# Antibody Fv design against a 4Fe-4S ferredoxin-type domain-containing protein

Target sequence: MMTIPVVEQKLCTGCGECVEVCEANAIRIVGEKARIDYNRCYNSNGSNCRACVDVCPRGAIRLVD

Starting Fv, numbered sequentially along each chain: VH: EVQLVESGGALVQPGRSLRLSCAASGFTFSSYPMHWVRQAPGKGLEWVSGISGSGRRTGYADSVKGRFTISRDNAKNSLYLQVNSLRAEDTALYYCVKEGPGSGGNGGGSGTLYYWGQGTLVTVSS VL: DIVMTQFPLSLPVTPGEPASISCRSSQSVVFGGEDLLLDWYLQKPGQSPQLLIYLVSKRASGVPDRFSGSGSGTDFTLKISRVEAEDVGVYYCMQHYDPATFGQGTRLEIK

Structure prediction before any mutation:
């Protein structure tokens, strides 16, 4: 089962903590909100990374099947 | 207001080293990625290096990988570039650059090079 | 590296007339399937570069309405609807999808 991180835009404050921890460089702040590039995200290739989910102080990022 | 003041540029011989510094003020320094961009005399802009707000992640242009090291001291609101094994082609005005438009603790990560210093000149000549 | 190619490299313009500068990337700069990571900078004579346009079409704070940006795929355009004397300088496009790279610059001059 592949799970990918998804940003709940209304909860995101654009703090950039997820950008800091993403080793795949898959996250940018666009329009003061986090945007994830799934071509880069390790989970799109079967990994089980949760770094951005765990770091988000607002709980704005969740794993979705 | 955001201010970025570079220093440490000098005339040096090839193969030598310098440490460039940038004193930052007017924003929550630790919240924003910072960059070095250089411009050879009469030439265009070249991105050199970037560092995340915490300092945990860094990036380098291929032309400087292995020779240059970016760092920051968030307690001193200072950005650094250690430039080693200097070559003639490293001669340039080096700009300190703040990523993103914000000033507060709600940080950057946009990749956009919003505020630029005045630059510090490195000349590499025999 | 993504190569950014600008044209023209030199652009003489009569005051009050429009100007158009093109920028082409060697590969896609789309992030997350939606956002084109392409910005424009102006370096006025004797000054540091300043951000003009970000994300293809969004004007930075204080940038007049006469500046606009557009583009899709790998082709991007900066337009000035009516050139003023203060617009003289070198215009650079920059992508930041990968490590940032700049175009070679377009020198805008009043003729």
């Amino acid at each position: 089962m592949m799970t990918i991180p998804v940003v709940e835009q209304k909860l995101c404050t654009g703090c950039g903590e997820c950008v800091e921890v993403c080793e795949a460089n898959a996250i940018r702040i666009v329009g003061e909100k986090a945007r994830i590039d799934y071509n880069r995200c390790y989970n799109s290739n079967g990994s089980n990374c949760r770094a951005c989910v765990d770091v988000c102080p607002r709980g704005a990022i969740r794993l979705v099947d | 207001e955001v201010q970025l003041v570079e220093s440490g540029g000098a005339l040096v011989q090839p193969g030598r080293s310098l440490r460039l510094s940038c004193a930052a003020s007017g924003f929550t320094f630790s919240s924003y990625p910072m960059h070095w961009v250089r411009q050879a005399p009469g030439k265009g802009l070249e991105w050199v290096s970037g560092i995340s707000g915490s300092g945990r992640r860094t990036g380098y242009a291929d032309s400087v990988k292995g020779r240059f090291t970016i760092s920051r001291d968030n307690a001193k609101n200072s950005l650094y570039l250690q430039v080693n094994s200097l070559r003639a082609e490293d001669t340039a005005l080096y700009y300190c650059v703040k990523e993103g438009p914000g000033s507060g603790g709600n940080g950057g990560g946009s990749g956009t090079l919003y505020y630029w210093g005045q630059g510090t000149l490195v000349t590499v000549s025999s | 590296d993504i190569v950014m190619t600008q044209f023209p490299l030199s652009l003489p313009v009569t005051p009050g007339e429009p100007a158009s500068i093109s920028c082409r990337s060697s590969q896609s700069v789309v992030f997350g399937g939606e956002d084109l990571l392409l910005d424009w900078y102006l370096q006025k004579p004797g000054q540091s570069p300043q951000l003009l346009i970000y994300l293809v079409s969004k004007r930075a704070s204080g940038v007049p309405d006469r500046f606009s940006g557009s583009g899709s795929g790998t082709d991007f355009t900066l337009k000035i609807s009516r050139v003023e004397a203060e617009d003289v300088g070198v215009y650079y496009c920059m992508q930041h999808y990968d490590p940032a790279t700049f175009g070679q610059g377009t020198r805008l001059e009043i003729k």

All structures and outcomes here are computer predictions, with nothing measured in the lab.

## Trial 1: CDR-H2 and CDR-L1

The swaps are heavy-chain Arg57Gln and light-chain Phe31Tyr/Leu37Met. Arg57 hydrogen-bonds to the target's Asn25 and Cys22 backbone. Phe31 lies against target Ala26, Ile27, Arg28, Arg35 and Asp37, while Leu37 grazes Arg28.

Predicted affinity falls, so the starting design remains the current lead. Tyr31 gains backbone hydrogen bonds and Met37 packs against Arg28, but Gln57 loses Asn25, and heavy-chain Arg56 loses its salt bridge to target Glu20. The heavy-chain losses may outweigh the gains.

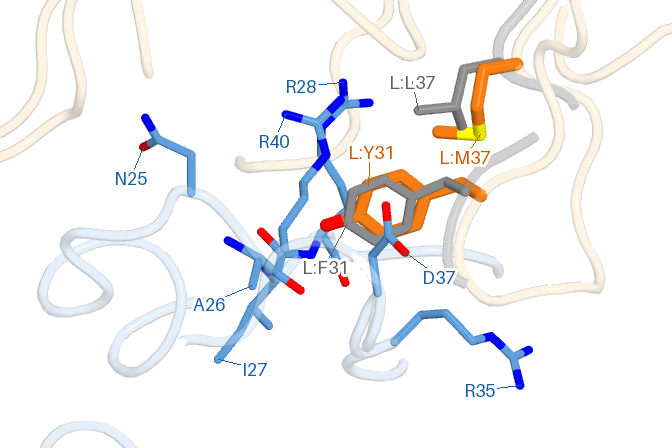
Light-chain Phe31Tyr/Leu37Met near target Ala26, Ile27 and Arg28, with old side chains gray, new ones orange and target residues blue. In every panel, a dashed line is a polar contact in that particular model; the text follows the consensus of the predictions, so the two can differ.

## Trial 2: CDR-H3 and CDR-L1

Heavy-chain Asn106Thr/Gly108Asp accompanies light-chain Phe31Gln. Neither CDR-H3 residue has a steady contact, whereas Phe31 covers the target patch around Arg28.

The modelled interaction gets much weaker. No reliable pose emerges, so new contacts cannot be read. Giving up the broad aromatic face of Phe31 is one plausible cause.

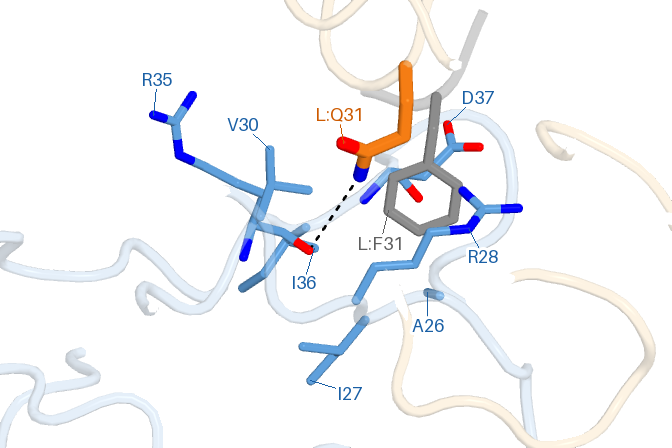
Light-chain Phe31Gln with target Ala26, Ile27, Arg28 and Arg35.

## Trial 3: CDR-H3 and CDR-L1

This trial combines heavy-chain Gly108Ser/Ser110Glu with light-chain Phe31Asn. Gly108 has no stable partner, Ser110 brushes target Arg28, and Phe31 packs against that same arginine and its neighbors.

The set is predicted to impair binding severely, and the complex cannot be placed with confidence. A small amide again replaces the ring, which suggests that packing matters at light-chain 31, although heavy-chain 108 also changes both times.

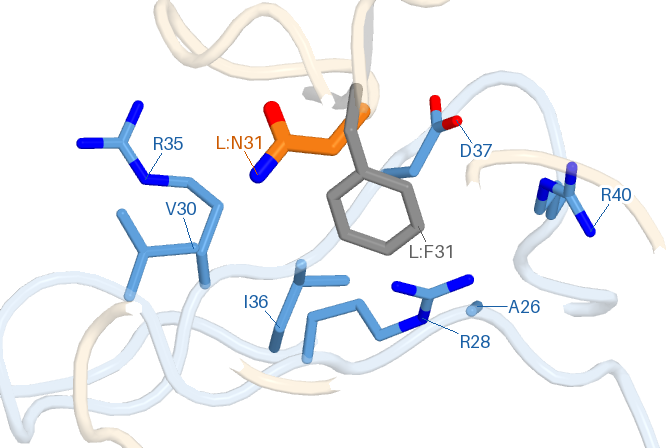
Light-chain Phe31Asn, laid onto the earlier design's pose, with target Ala26, Arg28, Arg35 and Asp37.

## Trial 4: CDR-H2, CDR-L1 and CDR-L3

Heavy-chain Ser54Asn is paired with light-chain Gly32Ser/His96Gln. Ser54 and His96 each use both backbone and side chain to hydrogen-bond, to target Glu20 and Arg28 respectively. Gly32 skims target Ile36 and Asp37.

These swaps are predicted to destabilize the complex. Asn54 and Gln96 keep only their backbone hydrogen bonds, and heavy-chain Arg56 releases Glu20. Ser32 bonds to the Ile36 backbone and light-chain Leu55 meets target Val30, apparently too little to compensate.

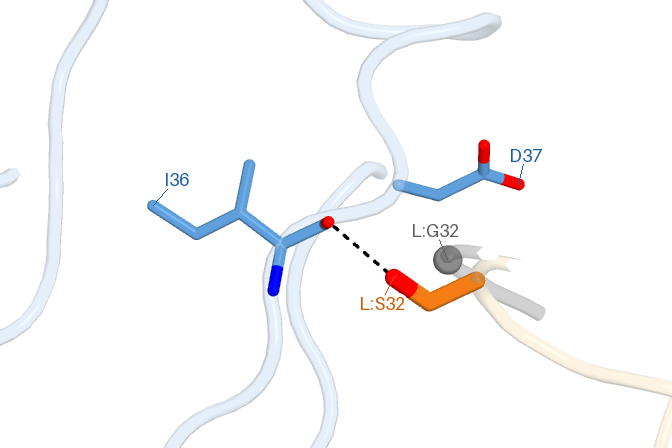
Light-chain Gly32Ser beside target Ile36 and Asp37.

## Trial 5: CDR-H3 and CDR-L1

Next come heavy-chain Ser110Glu and light-chain Phe31Tyr/Leu37Asp. All three original residues meet target Arg28, Phe31 closely and the others only lightly.

Predicted affinity falls sharply, with no trustworthy pose. Acids near an arginine look attractive, but carboxylates are costly to bury unless well paired, which may be the difficulty here.

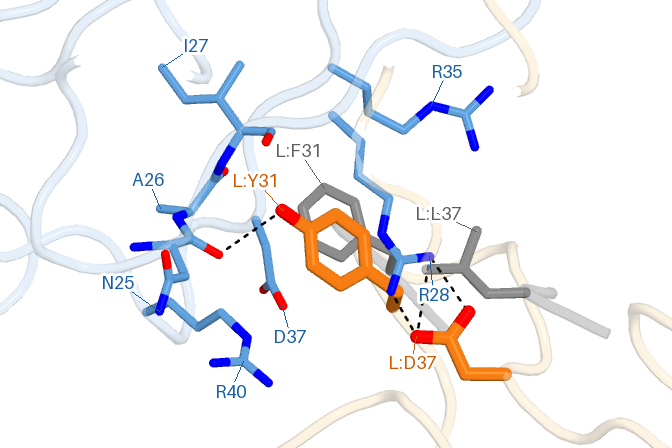
Light-chain Phe31Tyr/Leu37Asp with target Ile27, Arg28, Arg35 and Asp37.

## Trial 6: CDR-H2 and CDR-L3

The swaps are heavy-chain Ser52Asn and light-chain Tyr97Ile. Ser52 hydrogen-bonds to Glu20 in the target's helix. Tyr97 rests against target Arg40 and bonds to it through the backbone.

The modelled interaction gets weaker. Asn52 hardly reaches Glu20, and Ile97 trades Arg40 for a backbone bond to Arg28. On the light chain, Leu55 gains target Val30 while Phe31 loses Ala26. The short hydroxyl and the aromatic ring probably suit their partners better.

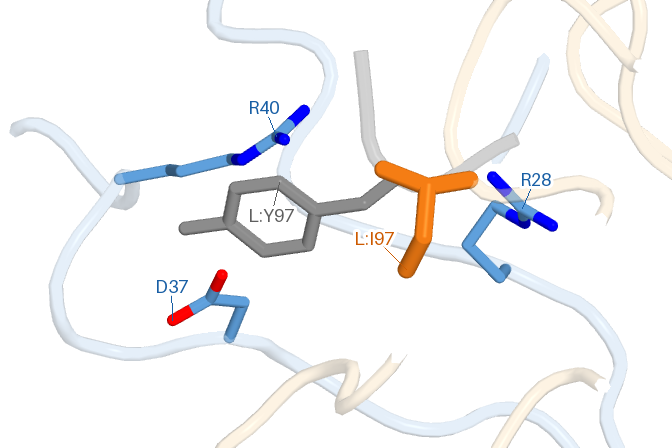
Light-chain Tyr97Ile with target Arg28, Asp37 and Arg40.

## Trial 7: CDR-H2 and CDR-H3

Heavy-chain Gly53Leu/Asn106Phe/Gly107Phe adds hydrophobic bulk to both loops. Only Gly53 has a steady contact beforehand, a backbone hydrogen bond to target Glu20.

The combination is predicted to impair binding. Phe106 packs against target Asn25 and Arg28, and heavy-chain Arg57 gains contacts, but Leu53 and Phe107 find no partner. Heavy-chain positions 53 and 54 lose their backbone bonds to Glu20, and light-chain contacts with Val30 and Arg28 thin out. Leucine may be a poor match for the acidic helix.

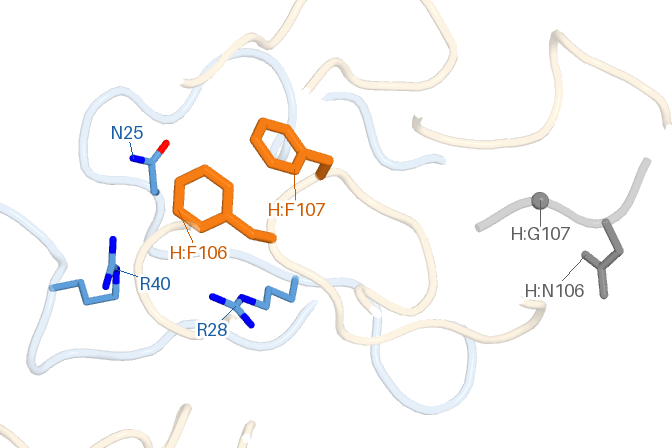
Heavy-chain Asn106Phe/Gly107Phe near target Asn25, Arg28 and Arg40, with the old binder laid onto the new pose.

## Trial 8: CDR-L1

In light-chain Glu34Arg/Leu37Asn, the original glutamate forms a salt bridge with Arg35 on a target strand, and the leucine lightly touches target Arg28.

The pair is predicted to destabilize the complex greatly, leaving no dependable pose. Repulsion between the new arginine and Arg35 is a likely cause, though a polar residue at light-chain 37 could also contribute.

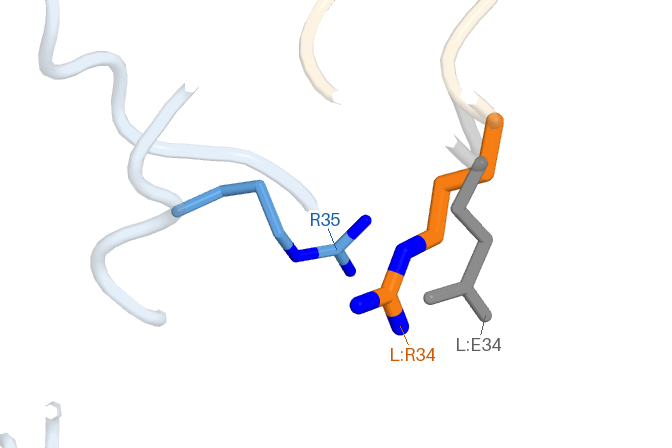
Light-chain Glu34Arg with target Arg35.

## Trial 9: CDR-H3 and CDR-L1

Heavy-chain Gly107Leu joins light-chain Phe31Tyr. Gly107 has no lasting contact, and Phe31 spans the target from Ala26 across to Asp37.

Predicted affinity falls. Yet Leu107 packs against target Cys15, Gly16 and Glu17 and bonds to the Cys15 backbone, while Tyr31 hydrogen-bonds to the backbone of Ala26, Ile27 and Arg28. These contacts do not explain the decline.

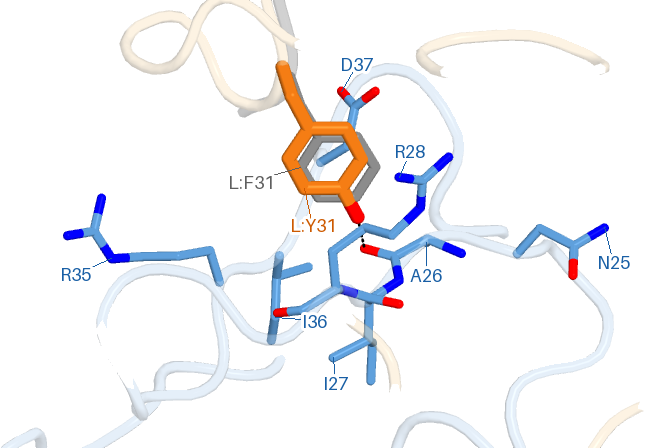
Light-chain Phe31Tyr with target Ala26, Ile27, Arg28 and Asp37.

## Trial 10: CDR-H3, CDR-L1 and CDR-L3

This trial makes heavy-chain Gly109Ile and light-chain Gly32His/His96Asp. Gly109 has no steady partner, Gly32 grazes target Ile36 and Asp37, and His96 hydrogen-bonds to Arg28.

The modelled interaction gets weaker. His32 packs against target Arg35, Ile36 and Tyr38, Asp96 pairs with Arg28, and Ile109 stays unengaged. However, heavy-chain Arg56 and light-chain Asp98 lose their salt bridges to Glu20 and Arg40, so the local gains may come at the expense of the overall fit.

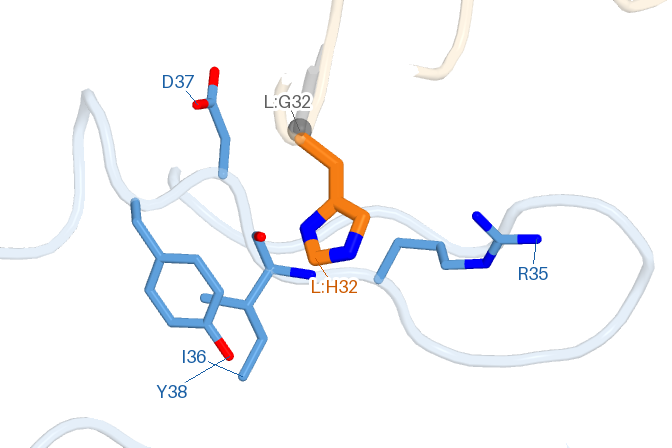
Light-chain Gly32His with target Arg35, Ile36, Asp37 and Tyr38.

## Trial 11: CDR-H2 and CDR-L2

The swaps are heavy-chain Gly53Lys and light-chain Val56Ala. Gly53 bonds to target Glu20 through its backbone, and Val56 has no steady contact.

Predicted affinity rises, and this design becomes the current lead, carrying both swaps forward. Lys53 keeps the Glu20 bond, forms a salt bridge with target Glu17 and hydrogen-bonds to the Cys15 backbone. Ala56 remains unengaged. Lysine's reach and charge probably suit this helix as leucine did not, although the swap is not tested alone.

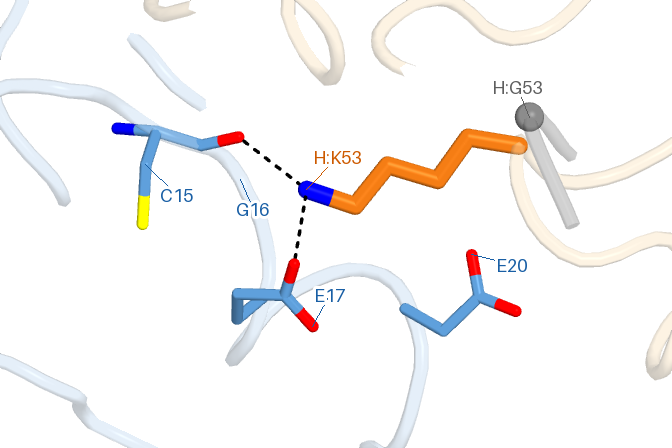
Heavy-chain Gly53Lys with target Cys15, Gly16, Glu17 and Glu20.

## Trial 12: CDR-H2

Heavy-chain Ser54Gly/Arg57Asp alters two hydrogen-bonding residues. In the current lead, Ser54 bonds to target Glu20, and Arg57 to Asn25 and the backbone of Glu20 and Cys22.

Binding is predicted to be severely impaired. Both new residues merely brush Glu20, and a new bond from heavy-chain Ser110 to target Arg28 does not rescue the design. Removing donors and placing an acid beside an acidic surface likely accounts for the loss.

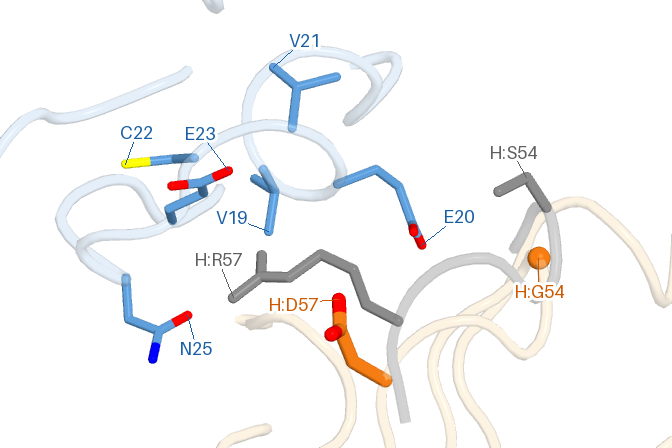
Heavy-chain Ser54Gly/Arg57Asp with target Glu20, Cys22, Glu23 and Asn25.

## Trial 13: CDR-H2 and CDR-L1

Heavy-chain Ser52Tyr/Gly55Met comes with light-chain Gly32Glu. Ser52 hydrogen-bonds to target Glu20, Gly55 grazes it, and the Gly32 backbone bonds to target Asp37.

Predicted affinity falls steeply. Tyr52 packs against Glu20 without a hydrogen bond, Met55 has no steady contact, and Glu32 trades Asp37 for a salt bridge with Arg35. As with asparagine earlier, a larger residue at heavy-chain 52 seems unable to reproduce serine's geometry.

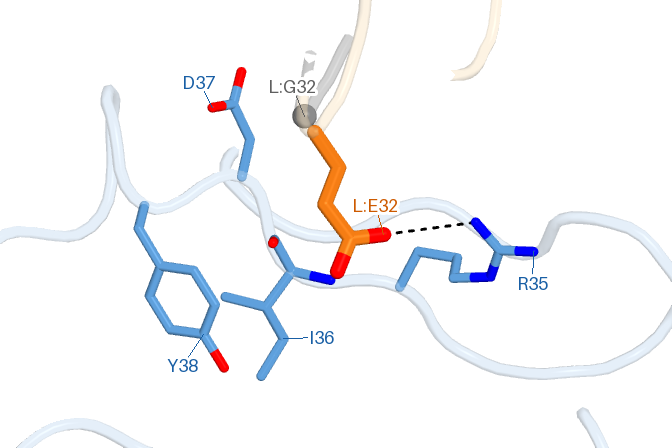
Light-chain Gly32Glu with target Arg35, Ile36, Asp37 and Tyr38.

## Trial 14: CDR-H2 and CDR-L1

Here heavy-chain Thr58Ala accompanies light-chain Leu37Phe. Thr58 has no stable target partner, and Leu37 now packs against target Arg28.

Predicted affinity is essentially unchanged, and neither swap is kept. Phe37 contacts target Val30 as well as Arg28, while Ala58 stays unengaged. Light-chain 37 appears to tolerate a larger hydrophobic side chain without clear benefit.

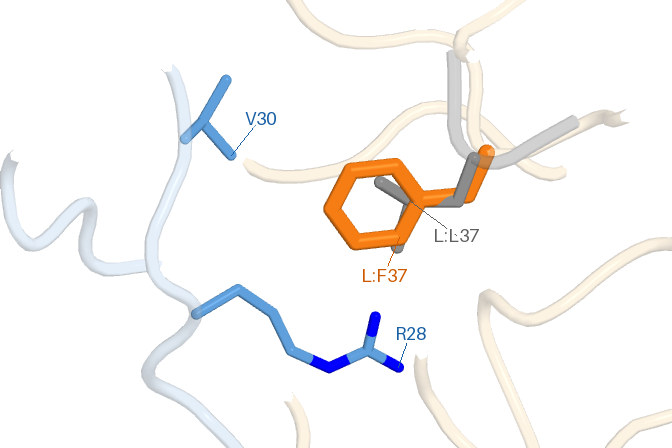
Light-chain Leu37Phe with target Arg28 and Val30.

## Trial 15: CDR-H2, CDR-H3 and CDR-L1

The swaps are heavy-chain Ser54Gly/Gly109Met and light-chain Phe31Tyr. Ser54 hydrogen-bonds to target Glu20, Gly109 has no steady contact, and Phe31 covers Ala26, Ile27, Arg28 and Asp37.

The set is predicted to destabilize the complex. Heavy-chain Gly54, Gly55 and Arg56 bond to Glu20 through their backbones, Met109 finds no partner, and Tyr31 bonds widely to the target backbone. Light-chain His96 loses its side-chain bond to Arg28, while Tyr97 gains a backbone one. The added bonds may not replace the lost side-chain ones, but the cause is unclear.

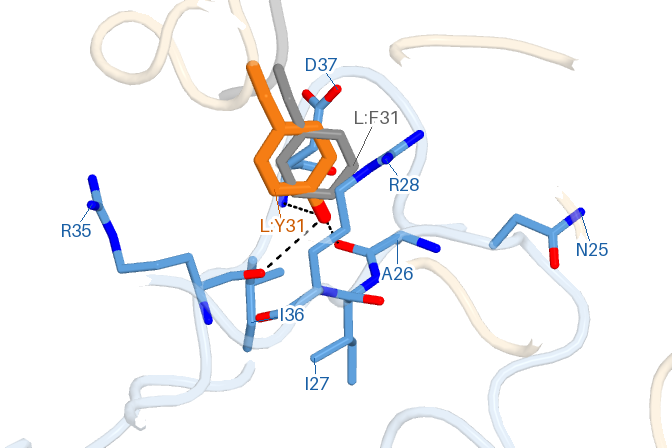
Light-chain Phe31Tyr with target Ala26, Ile27, Arg28, Arg35 and Asp37.

## Trial 16: CDR-L1 and CDR-L3

Light-chain Phe31Trp/Tyr97Leu changes two aromatic residues. Phe31 sits on the target patch around Arg28, and Tyr97 packs against and backbone-bonds to Arg40.

The modelled interaction gets weaker. Trp31 extends the packing to target Arg35 and Ile36, but Leu97 leaves Arg40 for a backbone bond to Arg28, and light-chain Asp98 loses its Arg40 salt bridge. Together with the isoleucine trial, this suggests that tyrosine's ring helps hold Arg40.

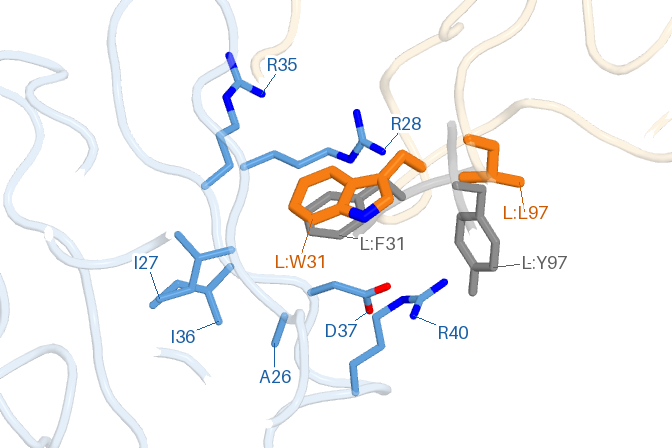
Light-chain Phe31Trp/Tyr97Leu with target Arg28, Arg35, Ile36 and Arg40.

## Trial 17: CDR-H3

Heavy-chain Gly104Arg/Ser110Gln lengthens two residues. Gly104 has no steady contact, and the Ser110 backbone bonds to target Arg28.

The pair is predicted to stabilize the complex, and both swaps enter the current lead. Arg104 forms a salt bridge with target Glu32, bonds to the Gly14 backbone, and meets Ile29 through packing and a backbone-to-backbone bond. Gln110 packs against Arg28, which light-chain Leu37 no longer does. The gain plausibly comes from anchoring a glycine-rich loop, though the two contributions cannot be separated.

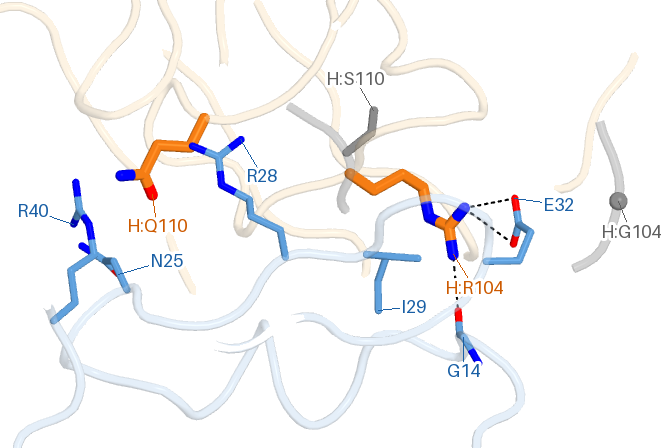
Heavy-chain Gly104Arg/Ser110Gln with target Gly14, Arg28, Ile29 and Glu32, the old binder laid onto the new pose.

## Trial 18: CDR-H3

The swaps are heavy-chain Ser103Val/Asn106Pro/Gly108Leu. In the current lead, Ser103 skims target Arg28 and Ile29, Asn106 hydrogen-bonds to Asn25, and Gly108 has no steady contact.

The modelled interaction gets stronger, and all three are kept. Val103 packs against target Arg28 and Val30, Pro106 against Val19, Asn25 and Arg28, and Leu108 just brushes Asn25. Nonpolar packing and a stiffer loop probably outweigh the lost side-chain hydrogen bonds of Asn106 and light-chain His96.

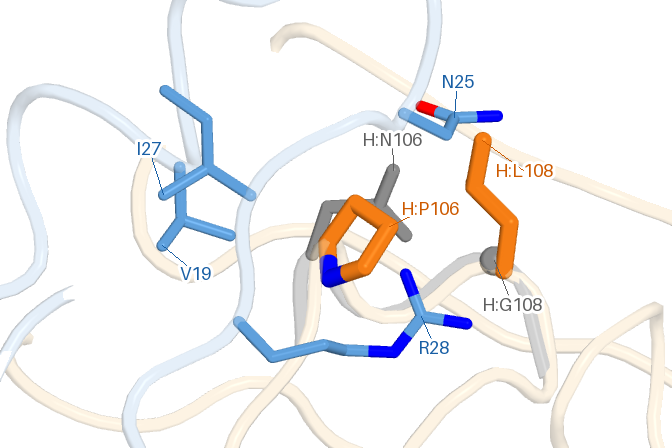
Heavy-chain Asn106Pro/Gly108Leu with target Val19, Asn25, Ile27 and Arg28.

## The best design

The best design carries heavy-chain Gly53Lys/Ser103Val/Gly104Arg/Asn106Pro/Gly108Leu/Ser110Gln and light-chain Val56Ala. Its predicted affinity is far above that of the start, and its interface is modelled with confidence.

Final sequence: VH: EVQLVESGGALVQPGRSLRLSCAASGFTFSSYPMHWVRQAPGKGLEWVSGISKSGRRTGYADSVKGRFTISRDNAKNSLYLQVNSLRAEDTALYYCVKEGPGVRGPGLGQGTLYYWGQGTLVTVSS VL: DIVMTQFPLSLPVTPGEPASISCRSSQSVVFGGEDLLLDWYLQKPGQSPQLLIYLASKRASGVPDRFSGSGSGTDFTLKISRVEAEDVGVYYCMQHYDPATFGQGTRLEIK

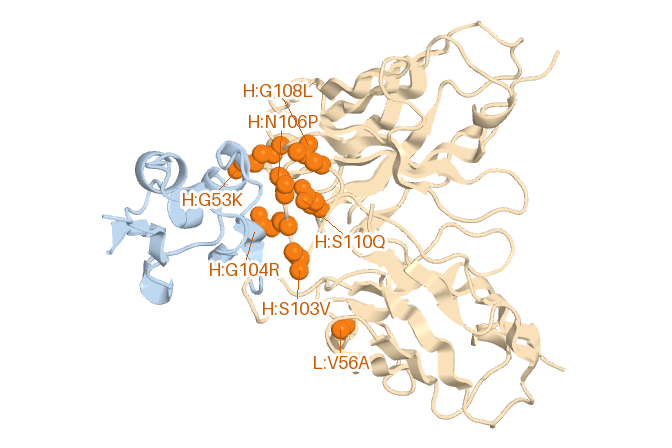
The whole final complex, with the target pale blue, the binder pale orange and side chains that differ from the start as orange spheres.

## What this target wants from a binder

Around the target's Glu17 and Glu20, the predictions favor small hydroxyls and positive charge on the heavy chain. Ser52, Ser54 and Arg56 hold Glu20, Lys53 reaches Glu17, and Arg57 bonds to Cys22 and Asn25. In CDR-H3, they favor Arg104 reaching target Glu32, compact nonpolar Val103 and Pro106 around Arg28, and neutral Gln110 beside Asn25 and Arg28.

On the light chain, they favor Phe31 on the patch around target Arg28, Gly32 beside Asp37, and His96 bonding to Arg28. Acidic Glu34 and Asp35 pair with target Arg35, while aromatic Tyr97 and acidic Asp98 hold Arg40.

The predictions disfavor designs that put like charges face to face, enlarge heavy-chain Ser52, replace light-chain Phe31 or Tyr97, or place polar residues at light-chain 37 or glutamate at heavy-chain 110. Because every trial combines swaps, these preferences are inferences. Extra contacts alone often fail to raise predicted affinity, and the favored designs add them while preserving the hold on Glu20, Arg35 and Arg40.